Substitutions in a nanobody directed at a DUF600 family protein

The target is a DUF600 family protein from Gammaproteobacteria.

Target sequence: MDMTIDDVYAGIGQQIADAISDDWSEAWLFVEFFEDAANFKGEYNSNSERKFFKVGYKAYKSFKKLYEITTEGESNRWNRAKFTLYPTGKFNINFEWDQDLADEIAANS

Starting nanobody, numbered sequentially rather than by an antibody scheme: QLQLVESGGGLVQAGGSMRLSCAASRNISDYGMGWHRQAPGKQRELVAKIGLTFIKYADSVKGRFTISRDNTKNTVYLQMNSLKVEDTAVYYCAARGDSPSEYYWGQGTQVTVSS

Predicted starting complex, target first:
Amino acid sequence: MDMTIDDVYAGIGQQIADAISDDWSEAWLFVEFFEDAANFKGEYNSNSERKFFKVGYKAYKSFKKLYEITTEGESNRWNRAKFTLYPTGKFNINFEWDQDLADEIAANS
Amino acid sequence: QLQLVESGGGLVQAGGSMRLSCAASRNISDYGMGWHRQAPGKQRELVAKIGLTFIKYADSVKGRFTISRDNTKNTVYLQMNSLKVEDTAVYYCAARGDSPSEYYWGQGTQVTVSS
């Protein structure tokens, strides 16, 4: 199965929308990504209140595929991502390299 | 200002089908569109919504209702099948943009499901 990056992004968006039962105005999925694991924190605004949601293994598979696509070149590595979703279905994603996180993981492996 | 007008409501027997329409006053391609309902004495609840990258249904209507949109007609639809008495409510069309202040509602259309 050959997924485009747009397919991966749409899948992430659908997973976020599936995970939120409330009416919401903006949603975020914060990711700490490692080679064989990921931590997720889901947040959204509903009626001016910040609330939380959870995602599971399907989200890890999506971000693993995203990592493979976005790092095919050298020097593109990241270990944090923020996926922002709007009710329109539009989205934005930001990637970051956090050296403190990398050092912490290396020290505990 | 986006204006939304629902139509297609009425009386239907349980087990029957009905299609609601929501006509928008201008282009809806960049809006998340949805249907909500409010039964007598209850809070308004989400029924279905459709965005650029997702479709979401309330658990109570999954498999029976289908939301769709025709951007060329600036119209959103709700196809309701296998209707139940508990689906009786005023159904509202809603639209959301990217900003929290971009949230628009129609006046509603009554759906009554008789046993």

All structures and changes in binding described here are computed, not measured.

1. The first mutant makes Y31D and P100Y in the starting nanobody, which serves as the template. Y31 in CDR1 grazes target T88, and P100 in CDR3 rests against target S25. Relative to the template, predicted binding deteriorates sharply. No reliable binding mode emerges; losing proline may loosen CDR3, but the two substitutions cannot be separated.

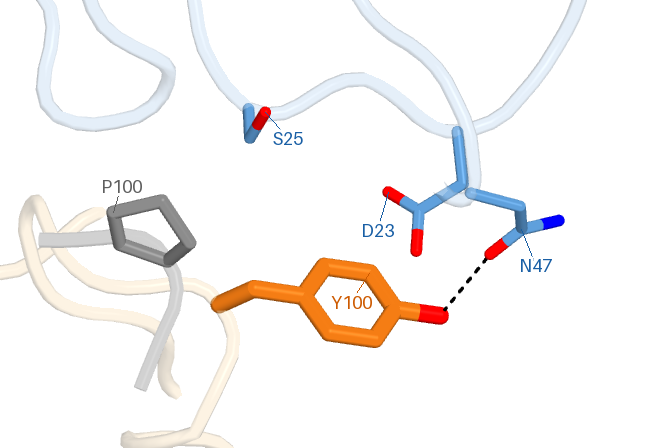
P100Y beside target D23, S25 and N47, with the old side chain gray, the new one orange and target residues blue. Only one of the repeated predictions is pictured each time, with dashes for its possible hydrogen bonds; the description keeps to bonds found in a majority of the models.

2. G32Q and Y103K replace a CDR1 glycine that scarcely reaches target P87 and T88, and a CDR3 tyrosine that lies against target D23 and hydrogen-bonds to it. If tested, this mutant is expected to come out ahead of the template. Q32 hydrogen-bonds to the P87 backbone, and K103 forms a salt bridge with D23. Binder D98 engages T88 more closely but loses its salt bridge to target K90. Either glutamine's reach or lysine's complementary charge could account for the gain. The mutant becomes the template.

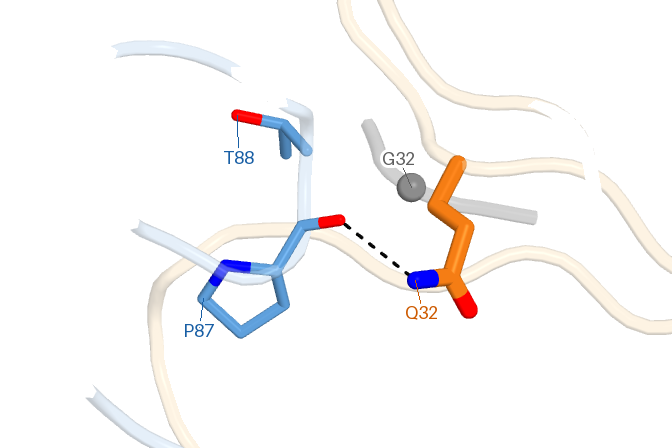
G32Q with target P87 and T88.

3. D30W, Q32W and R96S come together. D30 in CDR1 brushes target T88 and K90, while Q32 bonds to the backbone of target P87. R96 in CDR3 pairs with target D23, bonds to the W24 backbone and leans on P87. The substitutions are predicted to leave a much poorer binder, with no dependable placement. Two indoles may crowd the target loop, and serine cannot replace arginine's charge.

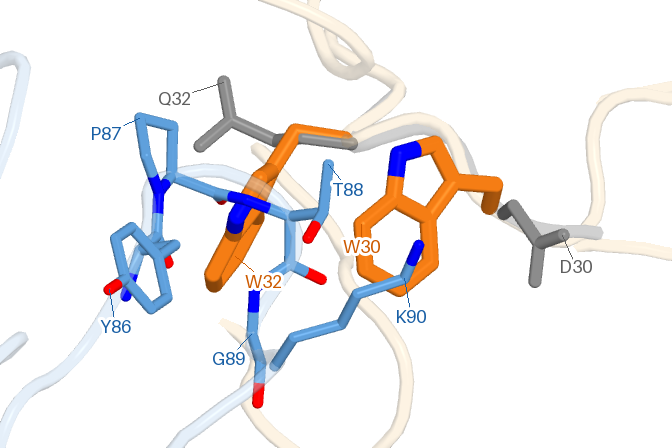
D30W and Q32W, laid onto the template's pose, with target Y86 through K90.

4. L52A and F54Y alter CDR2. L52 lies along target T88, G89 and K90, with a main-chain hydrogen bond to T88. F54 fills a pocket lined by target Q14, A17, W24, L85 and G89. Of mutant and template, the mutant is modelled as the weaker binder. A52 keeps the main-chain bond but rests only on G89, while Y54 retains the pocket contacts and bonds to the backbone of target P87. Lost leucine packing or the cost of burying a hydroxyl may outweigh that new bond.

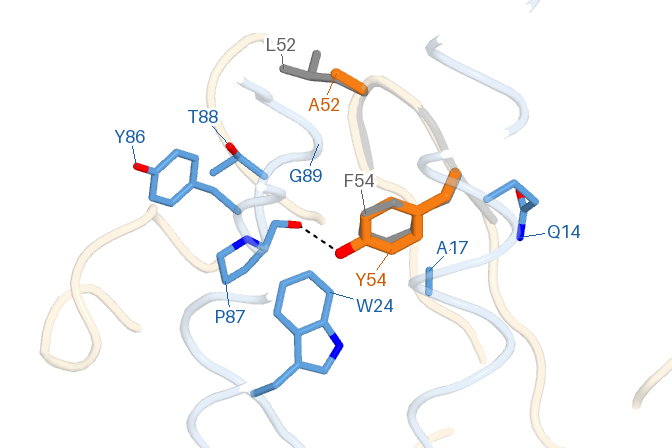
L52A and F54Y among target Q14, A17, W24 and Y86 through G89.

5. L52S and K56R change the leucine covering target T88 to K90 and a CDR2 lysine that bonds to the backbone of target A17 and I20. The prediction is a large loss for binding, with no well-defined complex. Serine offers little nonpolar surface, and the broad guanidinium of arginine may fit poorly among the carbonyls at the end of the target helix.

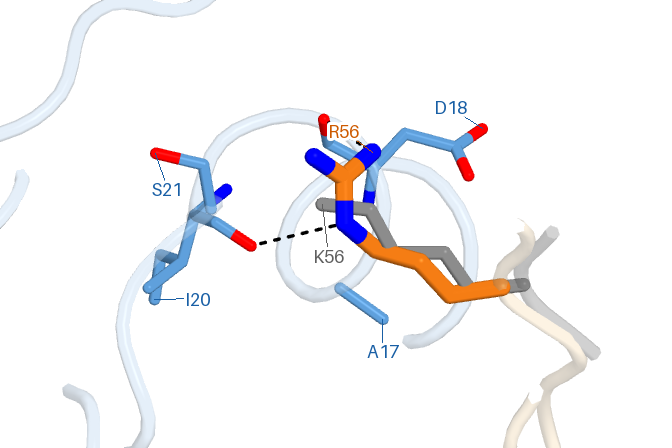
K56R with target A17, D18, I20 and S21.

6. T53N and D98F follow. T53 in CDR2 bonds to the backbone of target G89 and touches F91; D98 in CDR3 contacts target Y86 and bonds to both the side chain and backbone of T88. Computed binding falls steeply relative to the template, and the nanobody cannot be placed with confidence. One plausible cause is that phenylalanine cannot accept the hydrogen bonds that aspartate does.

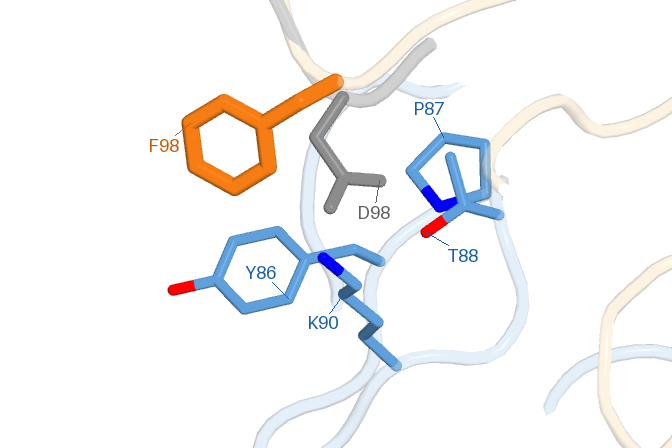
D98F with target Y86, P87, T88 and K90.

7. Q32G and R96Q replace the glutamine bonded to target P87 and the arginine that engages target D23, W24 and P87. In a test, this mutant is expected to finish far behind the template. G32 only skims the loop, and Q96 retains just the P87 contact. Binder K49 and D30 gain salt bridges to target D23 and K90, respectively, but these apparently cannot make up for the lost bonds and reduced CDR2 packing.

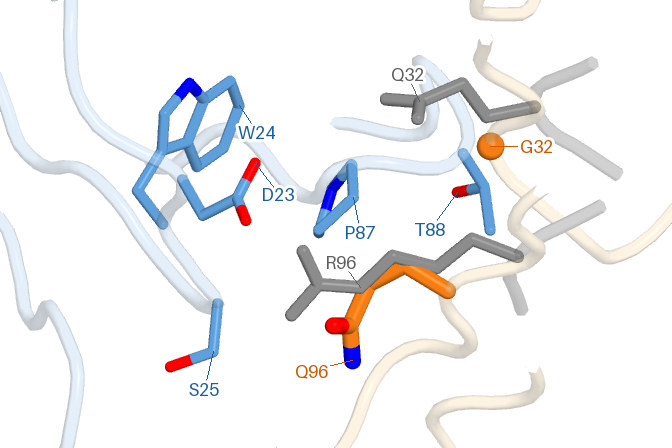
Q32G and R96Q with target D23, W24, S25, P87 and T88.

8. Y31L, Q32D and F54M affect a light contact with target T88, the bond to target P87, and the ring in the pocket. They are predicted to make a far poorer binder, without a credible docking geometry. Aspartate cannot donate a hydrogen bond to a carbonyl, and flexible methionine may fill the pocket less well than a rigid ring.

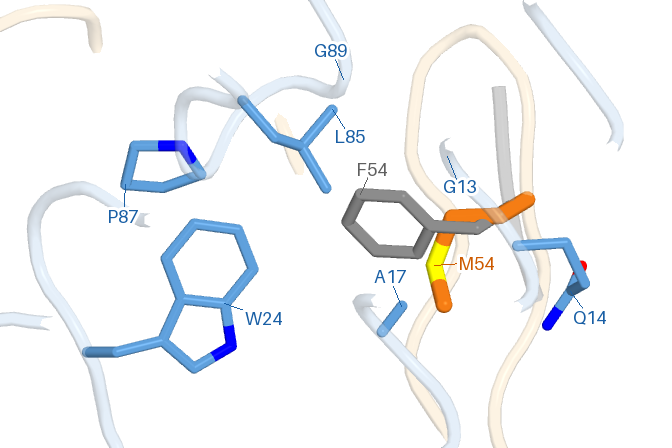
F54M, laid onto the template's pose, with target Q14, A17, W24 and L85.

9. S29A, Q32Y and K103Y are combined. S29 in CDR1 has no lasting target contact, Q32 bonds to target P87, and K103 pairs with target D23. Set beside the template, the mutant is computed to bind much more weakly, and its position is unresolved. A bulky tyrosine at binder position 32 may obstruct the target loop, though its effect is not isolated.

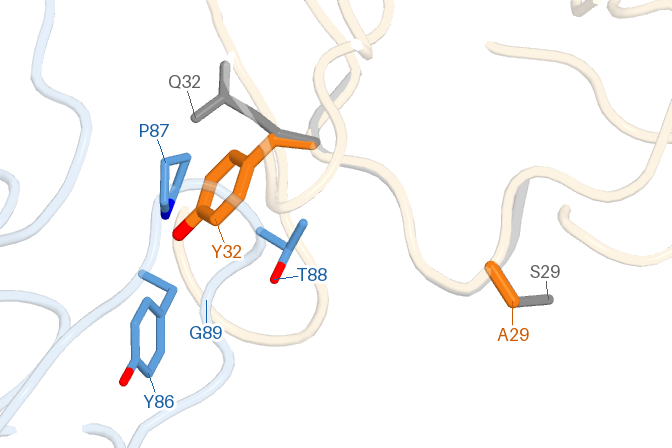
Q32Y and S29A, laid onto the template's pose, with target Y86 through G89.

10. R96S, D98T and K103Y all fall in CDR3, where R96 and K103 form salt bridges with target D23 and D98 holds target T88. The modelled result is a heavy loss for binding, with no trustworthy complex. Removing both positive partners of D23 while disturbing the T88 bonds probably leaves CDR3 with little grip.

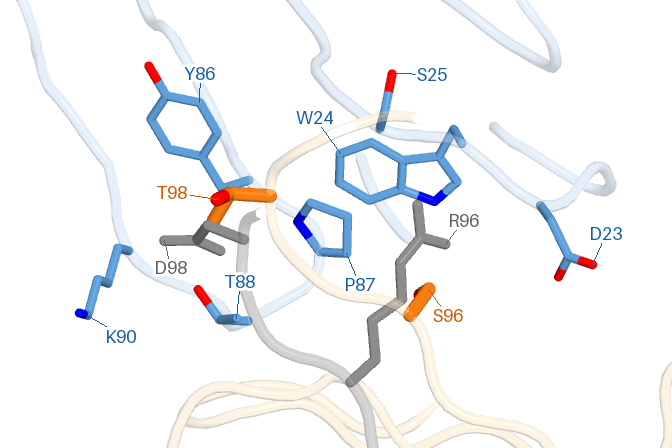
R96S and D98T with target D23, W24, Y86, P87 and T88.

11. F54D and D98N replace the ring seated against target A17, W24 and L85 and the carboxylate bonded to target T88. Predicted binding deteriorates greatly from that of the template, and no clear orientation is found. Burying a charge in a largely nonpolar pocket is the likelier problem, although the more conservative D98N may contribute.

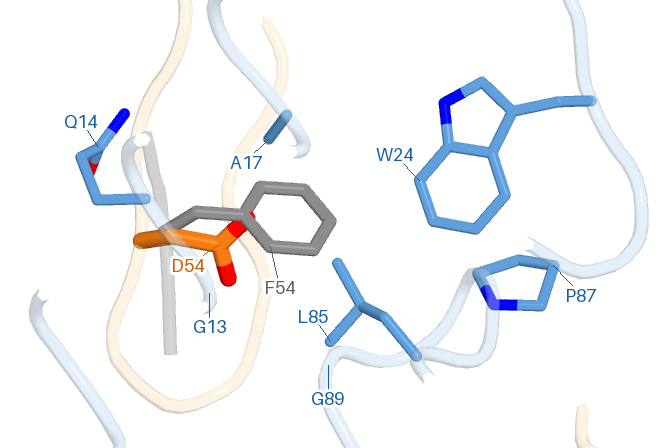
F54D, laid onto the template's pose, with target Q14, A17, W24 and L85.

12. M33L and T53I change a CDR1 methionine without steady target contact and the threonine that bonds to target G89 and touches F91. If tested, the mutant is expected to come out about level with the template, which is retained. I53 gives up the hydrogen bond but contacts target A10, L85, G89 and F91, while binder F54 loses contact with target W24. Gains and losses may roughly cancel.

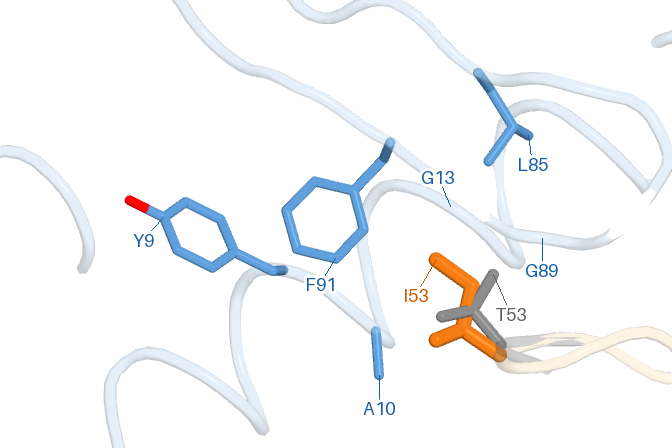
T53I with target A10, L85, G89 and F91.

13. D30I, F54H and K103D alter a glancing contact with target T88 and K90, the pocket ring, and a salt bridge to target D23. The nanobody is predicted to become a much poorer binder, with no secure placement. Histidine may be too polar for the pocket, and the new aspartate may repel D23.

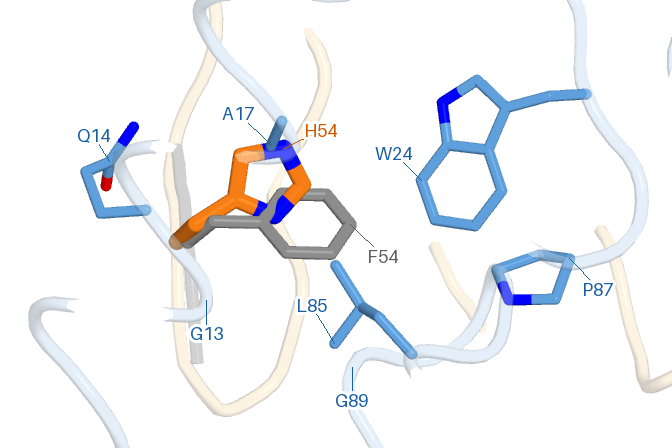
F54H, laid onto the template's pose, with target Q14, A17, W24 and L85.

14. T53F and F54Y replace the threonine against target G89 and F91 and its neighbour in the pocket. In the computed comparison, the mutant binds more weakly than the template. F53 touches target A10, G89 and F91 without threonine's hydrogen bond. Y54 again bonds to the backbone of target P87, but now loses W24 and L85, suggesting that the enlarged pair seats less well.

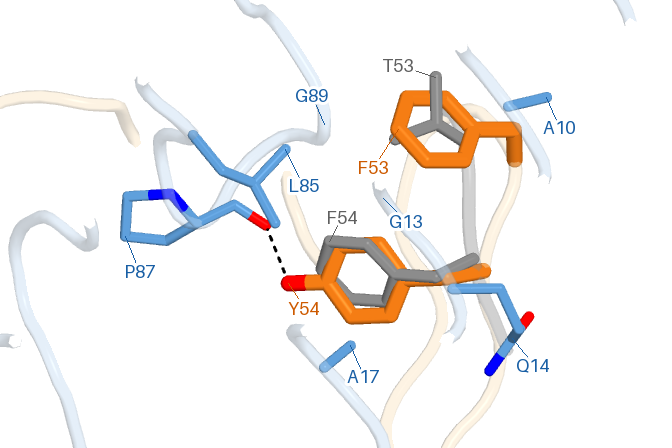
T53F and F54Y with target A10, Q14, A17, L85, P87 and G89.

15. L52T and T53V change the leucine along target T88 to K90 and the threonine bonded to target G89. The calculation points to a large loss for binding and yields no convincing complex. Because the valine-like isoleucine is tolerated at position 53 in mutant 12, suspicion falls mainly on the loss of leucine.

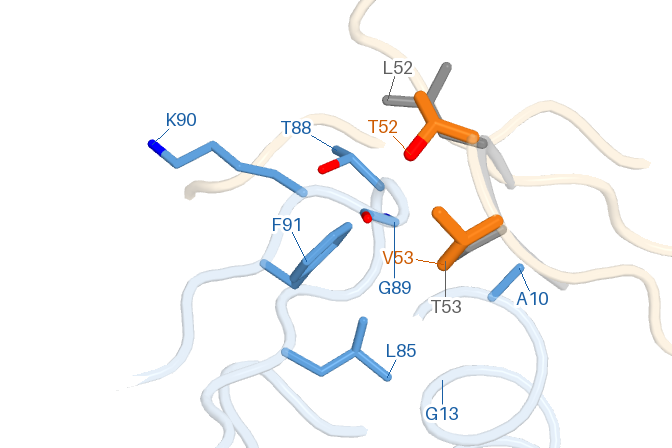
L52T and T53V with target A10, L85 and T88 through F91.

16. T53I is paired with G97T. T53 contacts target G89 and F91, and G97 in CDR3 lies at the fringe of target P87 and T88. Relative to the template, predicted binding improves greatly. I53 again spans target A10, L85, G89 and F91, a nonpolar patch suited to its branched side chain. Binder F54 now keeps target W24 and adds P87, although binder R96 loses its bond to W24. T97 only grazes T88, so its contacts do not explain the contrast with mutant 12. It may stiffen CDR3, or M33L may mask a benefit of isoleucine in that mutant. Both substitutions enter the template.

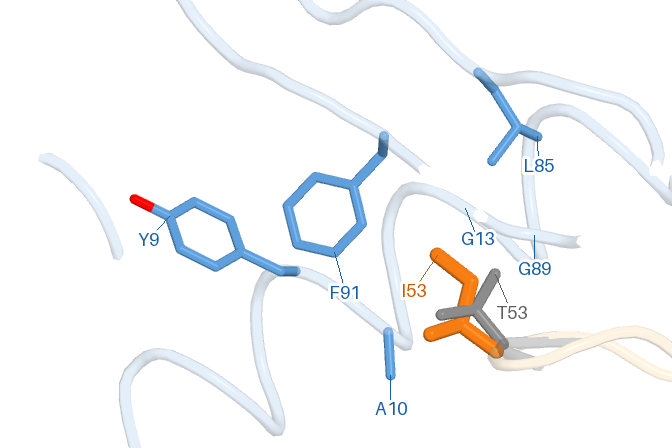
T53I with target A10, L85, G89 and F91.

17. I55Y and K56Y lie in CDR2, where the I55 main chain bonds to target Q14 and K56 bonds to the backbone of target A17, D18 and I20. On testing, this mutant would be expected to trail far behind the template. Y55 preserves the main-chain bond, but Y56 merely rests on target S21, and binder L52 and I53 lose some packing. Lysine probably caps the end of the target helix in a way that tyrosine cannot.

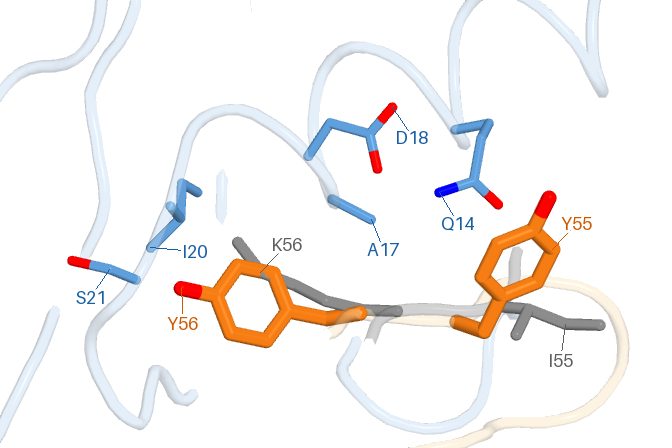
I55Y and K56Y with target Q14, A17, D18, I20 and S21.

18. R96S, T97G and S99T are made in CDR3. R96 engages target D23 and P87, T97 brushes target T88, and S99 has no persistent contact. The mutant is predicted to be a far poorer binder than the template, with no reliable binding mode. Every mutant lacking R96 fares badly, which implicates the arginine, though always alongside other substitutions.

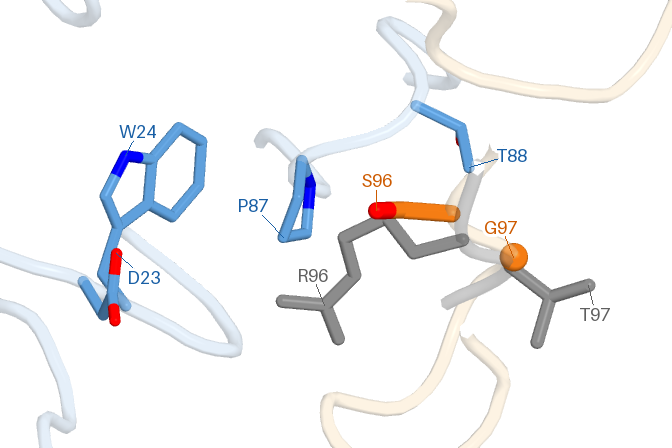
R96S and T97G with target D23, W24, P87 and T88.

19. G51A, S99D and K103Y replace a CDR2 glycine that hardly reaches target T88, a CDR3 serine without steady contact, and the lysine paired with target D23. Of mutant and template, the mutant is modelled as the tighter binder. A51 settles against T88, perhaps filling a small gap with its methyl group. D99 makes no steady contact and Y103 only brushes D23, so the lysine's salt bridge appears dispensable here. Credit cannot be apportioned, and all three substitutions are kept.

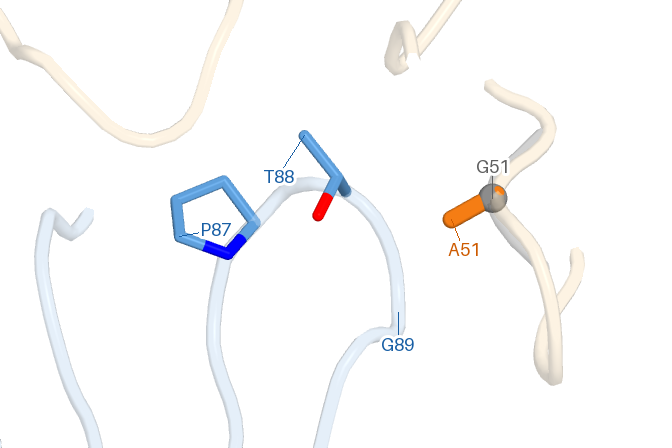
G51A with target P87, T88 and G89.

Mutant 19 is the best design overall. It differs from the start by G32Q, G51A, T53I, G97T and S99D, has a confidently modelled interface, and is predicted to bind far better.

Final sequence: QLQLVESGGGLVQAGGSMRLSCAASRNISDYQMGWHRQAPGKQRELVAKIALIFIKYADSVKGRFTISRDNTKNTVYLQMNSLKVEDTAVYYCAARTDDPSEYYWGQGTQVTVSS

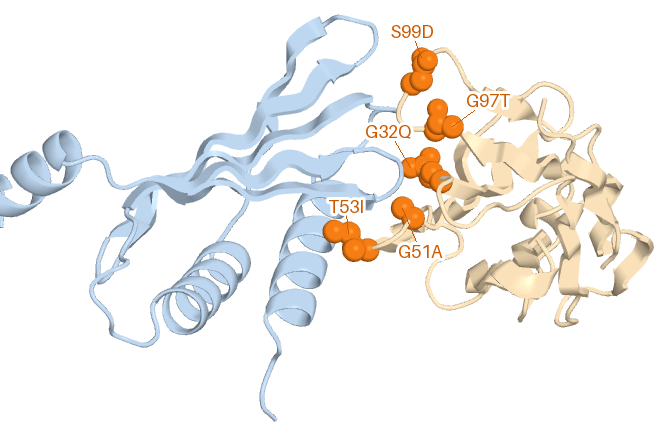
The final complex, with the target pale blue, the binder pale orange and side chains that differ from the start as orange spheres.

The predictions favor a binder with a nonpolar CDR2 core: alanine at 51 against target T88, leucine at 52 along target T88 to K90, isoleucine at 53 on target A10, L85 and F91, and phenylalanine at 54 in the pocket by target A17 and W24. The main chains of binder positions 52 and 55 add hydrogen bonds to target T88 and Q14.

Around this core they favor polar side chains that reach the target's backbone. Binder Q32 bonds to target P87, binder K56 to the helix end at target A17 and I20, and binder D98 to target T88. Binder R96 bonds to target W24 and supplies a countercharge for D23. Threonine at 97 and aspartate at 99 accompany predicted gains without a clear contact role, and position 103 accommodates lysine or tyrosine.

The predictions disfavor shortening binder L52, replacing F54 even with tyrosine, putting an aromatic or acidic residue at 32, and exchanging K56, R96 or D98. Because every mutant carries several substitutions, each of these preferences remains an inference.